# Side-chain substitutions in a minibinder against a Vibrio DUF1284 protein

The target is a DUF1284 domain-containing protein from Vibrio sp. SS-MA-C1-2.

Target sequence: MIKLRPHHLLCCLTFSGKGYTQAFIDNYYQIIGRLKKQEKVKIVASPDDICSPVCQDKSHHCFESRITARDQAVLEDFERYTDLHLKVDSIIEPNLLFNDEIQKFFKQDLIRTGCIDCQWKDLCDLEAENNFSSAVLNRKEV

Starting binder sequence: GSSLSDAELEARFDKIMKDVVARNRKENGGHVDEDQLRKDMSAAHKAFAKKHDLTYEQKLNLLYMQNDHYAAALAQ

Structure prediction before any mutation:
Amino acid sequence: MIKLRPHHLLCCLTFSGKGYTQAFIDNYYQIIGRLKKQEKVKIVASPDDICSPVCQDKSHHCFESRITARDQAVLEDFERYTDLHLKVDSIIEPNLLFNDEIQKFFKQDLIRTGCIDCQWKDLCDLEAENNFSSAVLNRKEV
Amino acid sequence: GSSLSDAELEARFDKIMKDVVARNRKENGGHVDEDQLRKDMSAAHKAFAKKHDLTYEQKLNLLYMQNDHYAAALAQ
């Protein structure tokens, strides 16, 4: 089971192979591979399987109140525009989180309240404008 | 696209990012104003991309450089 905090649901749509460290990048590729194989996701409120290497390498962003506010904004947006009823401890199939409808909402800025002050926003904007073509999640395996 | 090589574009953009960070610190008593830094870096990237008529891949590559500079500034 893959543990994801809410704002990483959006980050997985746009991850294109760059990040804080090579260990973070390698771990992110592994998590995306597991998502592609439809391993179930558990929504968590704290450091998740994506930020585990970064938190061990003395990155402190995982615990900032700003990051918690992003998570809450994502959950509220998903409640407004989907029937998923996501909350902490929800268990859900990846195909309900990572599909064309969610990408459409992303491109329309309907689910991006949590992105407004994100350091990665311009990168995510560029990926969405390019129809997520560089995103690892959309790449064919092999 | 630009007539400059990718290496030349990266070198010029790297200098722009360093200058943006330095200005932010100077204007804020040696500390970083995170929100203003993010906004100024974004504006500089958009202006640079327009000036040099950058391709999608060139814009993307420079955004990764931008985020490296941003993260380094916040770590100090």
């Amino acid at each position: 089971m893959i543990k994801l905090r809410p704002h990483h649901l959006l980050c997985c749509l746009t991850f294109s192979g760059k990040g804080y460290t090579q260990a973070f990048i390698d771990n992110y590729y592994q998590i995306i591979g597991r998502l592609k194989k439809q391993e179930k996701v558990k929504i968590v409120a704290s450091p998740d399987d994506i930020c585990s290497p970064v938190c061990q390498d003395k990155s402190h962003h995982c615990f900032e109140s700003r990051i918690t506010a992003r998570d809450q904004a994502v959950l509220e947006d998903f409640e407004r525009y989907t029937d998923l009823h996501l909350k902490v401890d929800s268990i859900i199939e990846p195909n309900l989180l990572f599909n064309d409808e969610i990408q459409k909402f992303f491109k329309q800025d309907l689910i991006r309240t949590g992105c407004i002050d994100c350091q990665w926003k311009d990168l995510c904007d560029l990926e969405a404008e390019n129809n997520f073509s560089s995103a690892v999640l959309n790449r064919k395996e092999v | 696209g630009s007539s400059l090589s990718d290496a030349e574009l990266e070198a010029r953009f790297d200098k722009i990012m360093k200058d943006v960070v330095a200005r932010n610190r100077k204007e804020n008593g040696g500390h970083v104003d995170e929100d203003q830094l993010r906004k100024d870096m974004s504006a500089a990237h958009k202006a640079f991309a327009k000036k040099h008529d950058l391709t999608y891949e060139q814009k993307l590559n420079l955004l990764y450089m931008q985020n490296d500079h941003y993260a380094a500034a916040l770590a100090q």

All structures and effects on binding described here are a prediction model's presumably reasonable estimates, and none has been measured.

## The target's Asp117 loop and its surroundings

With R38P+Y64G, predicted affinity falls relative to the parent sequence, the best design so far and here the starting one. In the parent, binder Arg38 on helix 2 lies against target Asp117 and hydrogen-bonds to its backbone, while Tyr64 on helix 3 bonds to target Ser16 and rests on Lys18, Trp120 and Leu123. The variant cannot be placed reliably on the target. Proline and glycine both remove these side chains and tend to destabilize helices, so either could be responsible.

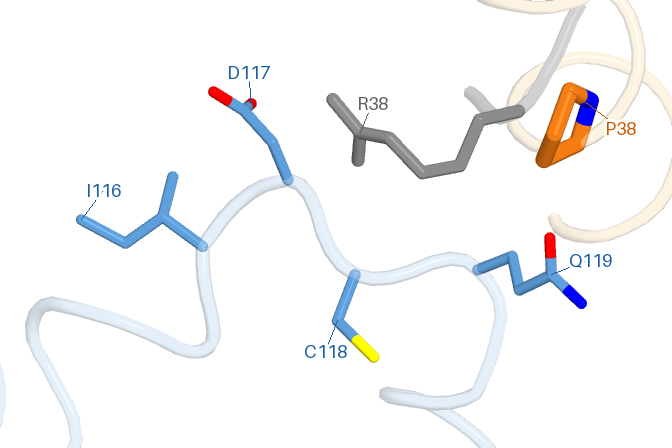
R38P is shown beside target Asp117 and Gln119, with the old side chain in gray, the new one in orange and target residues in blue. Throughout, dashed lines are the polar contacts of just the one model drawn; some don't hold up in repeat predictions, and the text doesn't count them.

R38E+N67T also lowers predicted affinity, and its binding geometry is uncertain. Glutamate would bring a negative charge close to target Asp117. Threonine, branched next to the backbone, may be a poor replacement for binder Asn67, which rests on target Trp120.

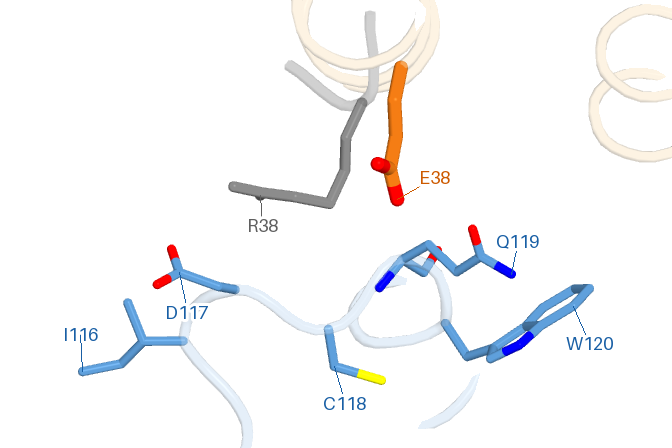
R38E is shown with target Asp117, Gln119 and Trp120.

Predicted affinity falls for E34Q+Y56K. Binder Glu34 on helix 2 forms a salt bridge with target Arg66, and Tyr56 on helix 3 covers target Leu126 and Asn130 while hydrogen-bonding to Glu127 and Ser134. The variant gives up both a charge and a broad ring, and no dependable arrangement emerges to show which matters more.

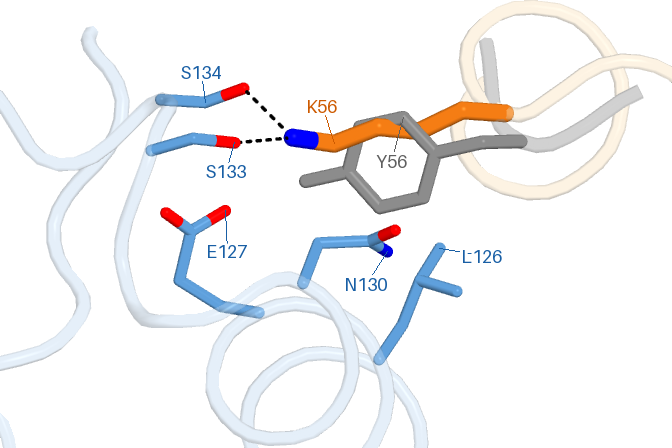
Y56K is shown with target Leu126, Glu127, Asn130 and Ser134.

The R38Y+L63F variant has lower predicted affinity and no well-defined position on the target. Tyrosine lacks the charge and flexibility of Arg38. Binder Leu63, in the middle of helix 3, fits against target Asp122, Leu123 and Leu126, where a rigid phenyl ring may be too bulky.

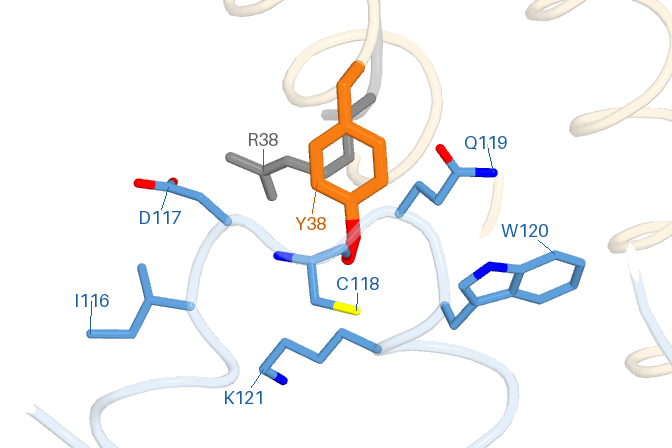
R38Y is shown with the target stretch from Ile116 to Lys121.

## Helix 3 and the target surface around Leu123

K46E+N67L leaves predicted affinity essentially unchanged, and the parent sequence is kept. Binder Lys46 on helix 2 only grazes target Asp122, and Glu46 has no lasting contact. Leu67 rests on target Trp120 as asparagine does. Elsewhere, binder Arg38 loses its bond to the Asp117 backbone and Tyr64 leaves Trp120, with no evident net cost.

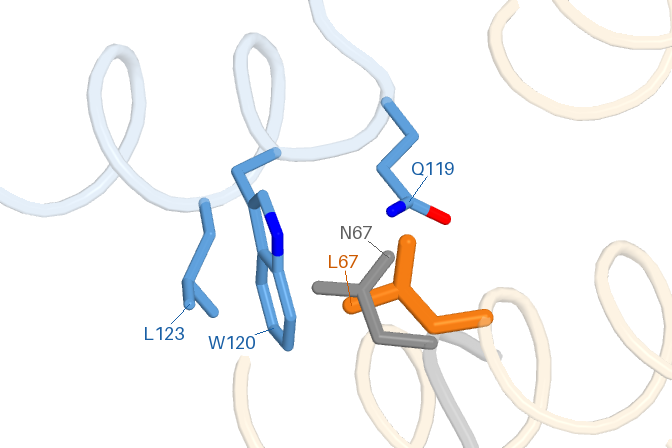
N67L is shown with target Gln119, Trp120 and Leu123.

For K46E+L63F, predicted affinity falls, and the model settles on no convincing complex. Because K46E is tolerated alongside N67L, the phenylalanine is the likelier cause, perhaps crowding the target surface around Leu123. Neither substitution is tested alone, however.

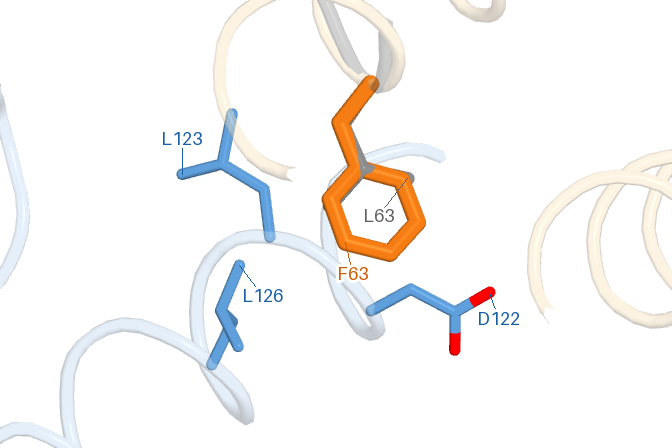
L63F is shown with target Asp122, Leu123 and Leu126.

Predicted affinity rises with L60I+Y64Q, which becomes the parent sequence. Binder Leu60 on helix 3 touches target Leu123 and Leu126, whereas Ile60 touches Lys18 and Leu126. Gln64 gives up the tyrosine's contacts with target Ser16, Trp120 and Leu123, but stays against Lys18 and hydrogen-bonds to the Gly19 backbone. Binder Asn61 gains a bond to Lys18, and Leu63 loses touch with Leu126. Closer polar pairing with the Lys18 loop may explain the gain, which belongs to the two substitutions jointly.

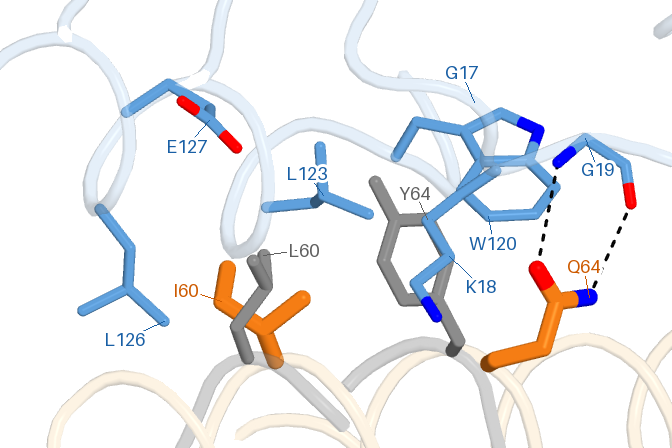
L60I+Y64Q is shown with target Lys18, Gly19, Trp120, Leu123 and Leu126.

L63W on its own lowers predicted affinity. The parent's Leu63 sits against target Asp122 and Leu123, but with tryptophan there the binder's placement becomes unreliable. Together with the phenylalanine variants, this suggests that the site has too little room for an aromatic ring.

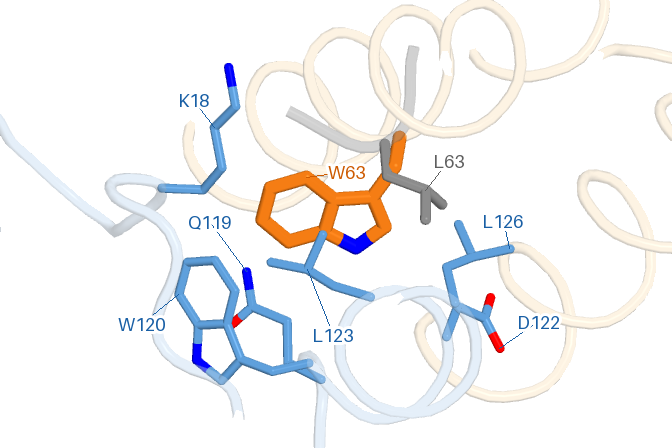
L63W is shown with target Trp120, Asp122, Leu123 and Leu126.

With Q64Y+Y70E, predicted affinity falls and the complex is poorly defined. Restoring Tyr64 removes the glutamine that bonds to the target's Gly19 backbone. Farther along helix 3, glutamate replaces the Tyr70 ring that lies on target Gln119 and adds negative charge to an interface whose target side is already largely acidic. Either change could contribute.

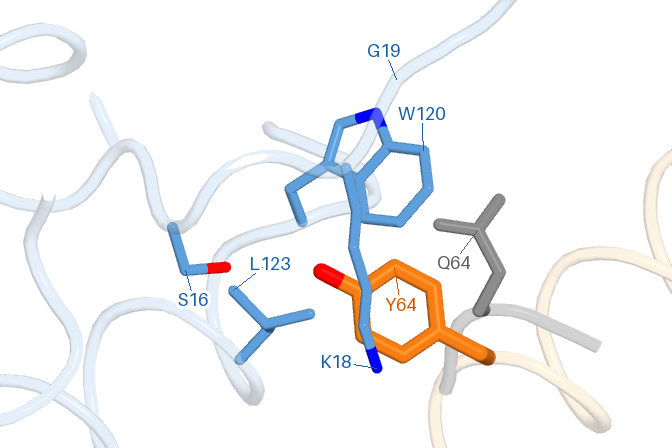
Q64Y is shown with target Ser16, Lys18, Gly19 and Trp120.

Predicted affinity holds about level for E34Q+L63I, so the parent stays. Binder Gln34 keeps only a glancing contact with target Arg66 in place of the salt bridge, while Ile63 meets Asp122 and Leu123 just as leucine does. Binder Ile60 gains contact with Leu123, and Asn67 bonds to the Gln119 backbone. Position 63 seems to accept another aliphatic residue of the same size, and the lost salt bridge is either minor or compensated.

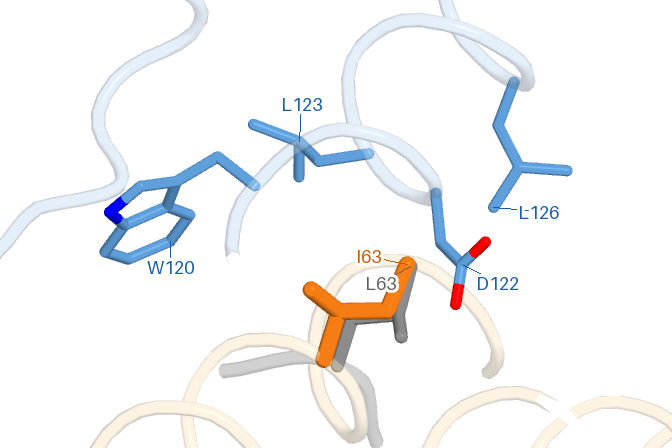
L63I is shown with target Asp122, Leu123 and Leu126.

## The target helix from Asp122 to Asn130 and its flanking loops

E34L+Q66E makes predicted affinity fall sharply, with no trustworthy bound arrangement. Leu34 cannot pair with target Arg66. On helix 3, the binder's own residue 66, a glutamine, just brushes target Asp122, so a glutamate there would bring like charges together. That repulsion is a plausible cause, although the leucine may share the cost.

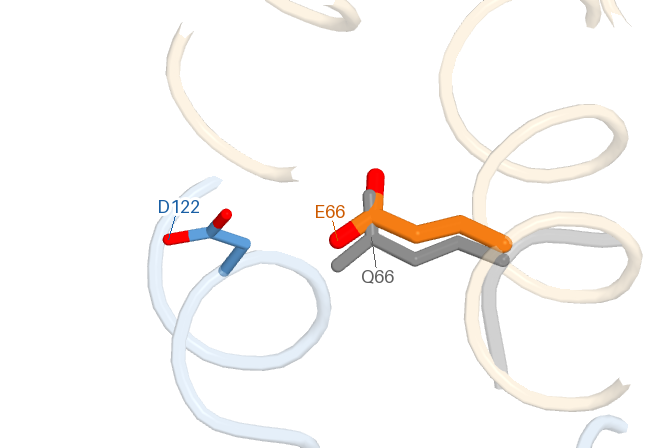
Q66E is shown with target Asp122.

Predicted affinity falls with Y56I+Y70N, and the binder's orientation is left in doubt. Both substitutions remove an aromatic ring from helix 3: Tyr56 covers target Leu126 and Asn130 and bonds to Glu127, while Tyr70 lies on Gln119. The smaller replacements probably cover less of the target at the two ends of this contact strip.

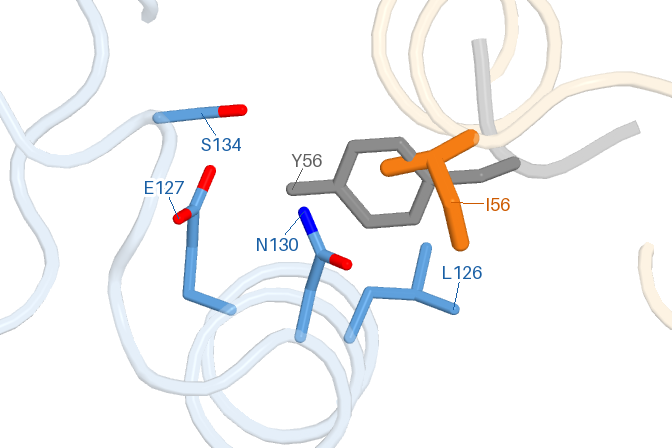
Y56I is shown with target Leu126, Glu127, Asn130 and Ser134.

For Y56F+I60S, predicted affinity rises, and both substitutions are carried forward. Binder Phe56 loses the hydrogen bond to target Glu127 but lies against Leu126, Glu127, Asn130 and Ser134, which suggests that the ring matters more than its hydroxyl. Ser60 trades the isoleucine's packing against target Lys18 and Leu126 for a hydrogen bond to Lys18. A small polar group may suit this lysine well, though the two contributions cannot be separated.

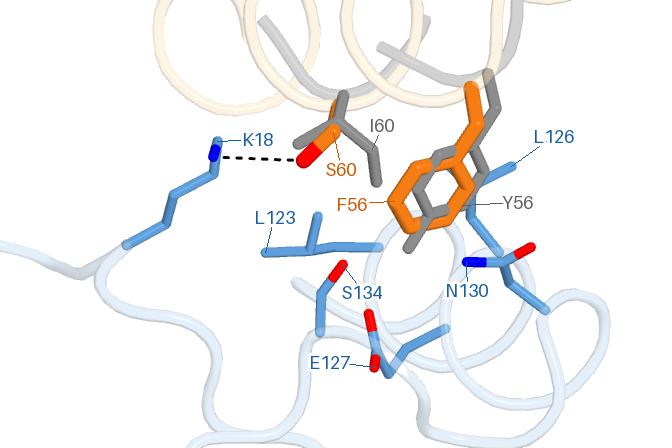
Y56F+I60S is shown with target Lys18, Leu126, Glu127, Asn130 and Ser134.

Q66K raises predicted affinity and joins the parent sequence. Where glutamine hardly reaches target Asp122, binder Lys66 forms a salt bridge with it and also hydrogen-bonds to the Gln119 backbone. As the only substitution, it accounts for the gain. The likely reason is a long, positive side chain meeting an acidic site, which also fits the steep fall in the variant carrying glutamate here.

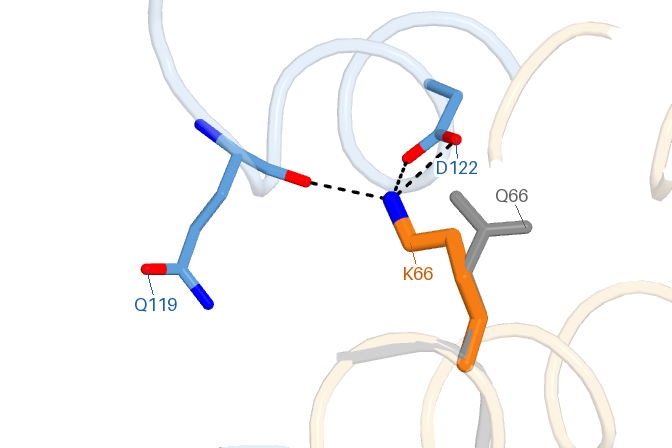
Q66K is shown with target Gln119 and Asp122.

With R38L+N67M, predicted affinity falls. In this parent, binder Arg38 lies on target Asp117 and Gln119 and bonds to the Asp117 backbone, at the price of sitting near the like-charged target Arg66. Leu38 keeps only the Gln119 contact. Met67 still rests on target Trp120 but lacks the asparagine's hydrogen bond and packing with Gln119. Binder Lys66 also loses its backbone bond to Gln119, and Tyr70 its contact there. Thinning this polar network probably outweighs any relief from repulsion.

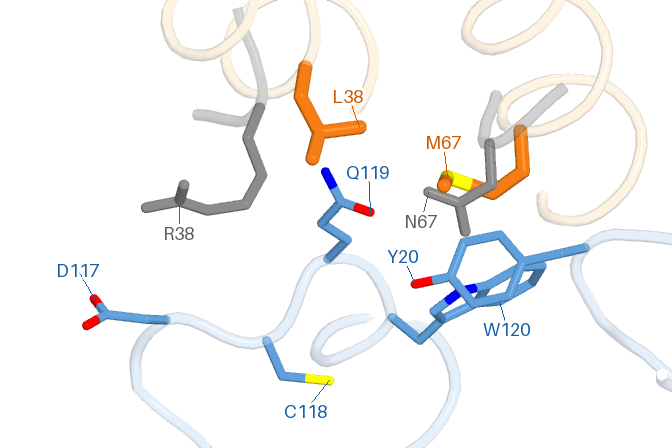
R38L+N67M is shown with target Asp117, Gln119 and Trp120.

S60Y+N67H produces a large fall in predicted affinity. Binder Tyr60 exchanges the serine's bond to target Lys18 for one to Ser16, and presses against Ser16, Lys18, Leu123 and Leu126. His67 keeps a bond to target Gln119 and lies on Tyr20 and Trp120. Binder Arg38 gains a salt bridge with Asp117 and moves clear of target Arg66, while Lys66 loses its bond to the Gln119 backbone. These contacts do not explain so large a fall, though the bigger rings may strain the fit.

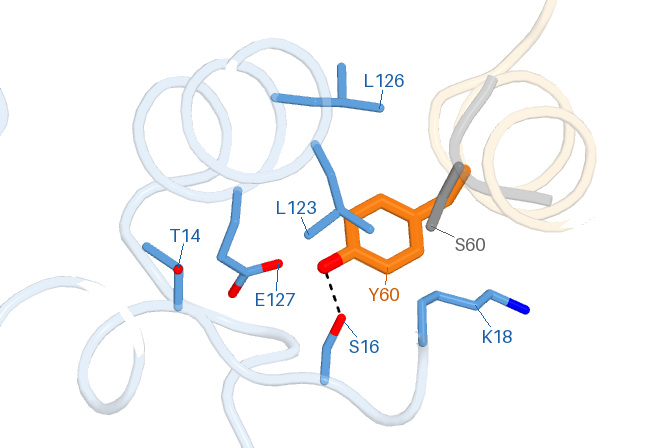
S60Y is shown with target Ser16, Lys18, Leu123 and Leu126.

## Helix 2 and the target's Arg66

Predicted affinity falls for D35R+K59L. Binder Asp35 on helix 2 forms a salt bridge with target Arg66, whereas Arg35 pairs with Asp117 instead, and Arg38 no longer packs against that aspartate. On helix 3, Leu59 touches target Leu126 as lysine does. The new salt bridge may be a poor exchange for the old contacts, but losing the charge of Lys59 near an acidic target helix could also matter.

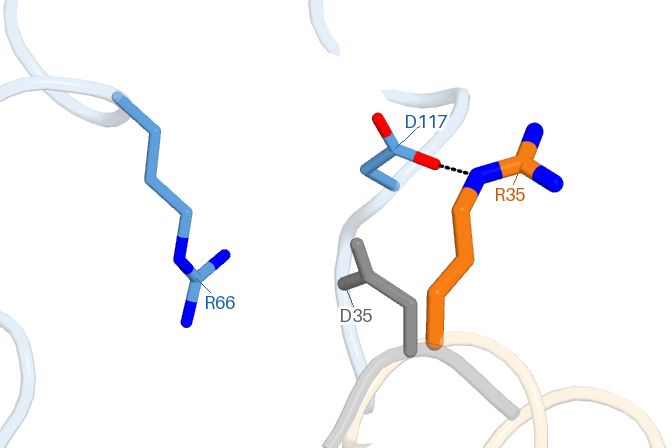
D35R is shown with target Arg66 and Asp117.

E34D+L63I lowers predicted affinity. The shorter binder Asp34 scarcely reaches target Arg66, and Asp35 loses its salt bridge to that residue too. Ile63 keeps the contacts with target Asp122 and Leu123. Binder Ser42 loses its bond to Asp122, and the Asn67 bond shifts to the Gln119 backbone, while Arg38 gains a salt bridge with Asp117 and Gln64 meets Trp120. Since L63I is tolerated alongside E34Q in an earlier parent, weaker anchoring of helix 2 is a plausible but unproven cause.

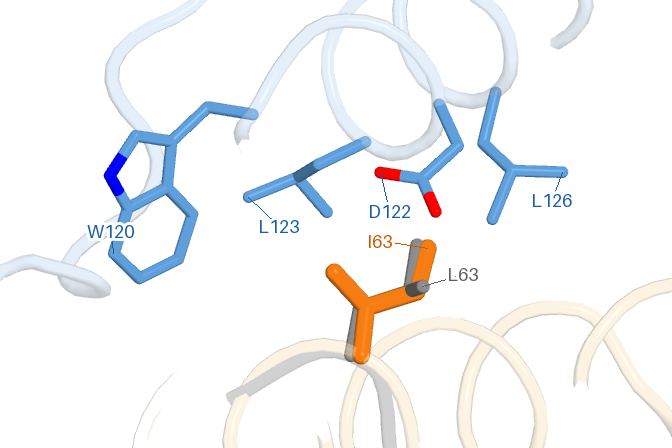
L63I is shown with target Trp120, Asp122, Leu123 and Leu126.

## The complex and the target's preferences

The best design is the variant obtained with Q66K, which differs from the start by Y56F+L60S+Y64Q+Q66K. Its predicted affinity is far higher than that of the starting binder, and its interface is modelled with confidence.

Final binder sequence: GSSLSDAELEARFDKIMKDVVARNRKENGGHVDEDQLRKDMSAAHKAFAKKHDLTFEQKSNLLQMKNDHYAAALAQ

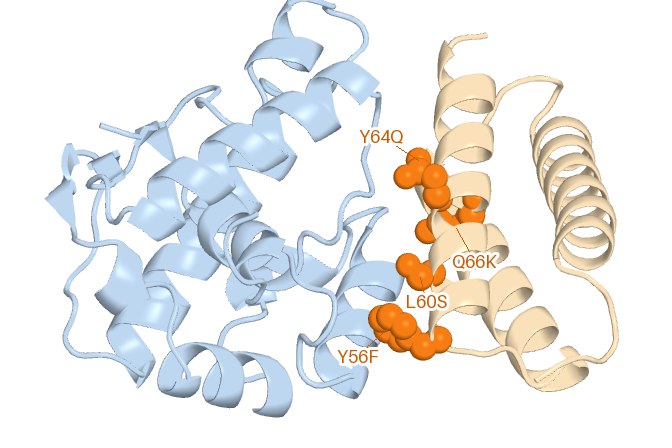
The whole final complex is shown with the target in pale blue, the binder in pale orange and the side chains that differ from the start as orange spheres.

The predictions favor a binder whose helix 3 combines a few well-fitted nonpolar contacts with polar partners for the target's loops. The clearest preferences, each tested alone, are lysine at binder position 66, facing target Asp122, and leucine over tryptophan at 63, against Asp122 and Leu123. Evidence from paired substitutions supports an aromatic ring at 56 over target Leu126 and Asn130, with no need for a hydroxyl. It also supports serine at 60 and glutamine at 64, which together with Asn61 engage the target's Lys18 loop.

The favored design retains Lys59 against target Leu126, and Asn67 and Tyr70 against Gln119. On helix 2 it keeps Arg38 on the Asp117 loop, Ser42 bonded to Asp122, and acidic residues at 34 and 35 toward target Arg66, although a variant with Gln34 is tolerated.

The predictions argue against aromatic bulk at binder position 63 and, less directly, against negative charge at 66, tyrosine at 60 together with histidine at 67, replacing Arg38, and removing the rings at 56 and 70. On this target, matching charge and side-chain size appears to count for more than adding contact area.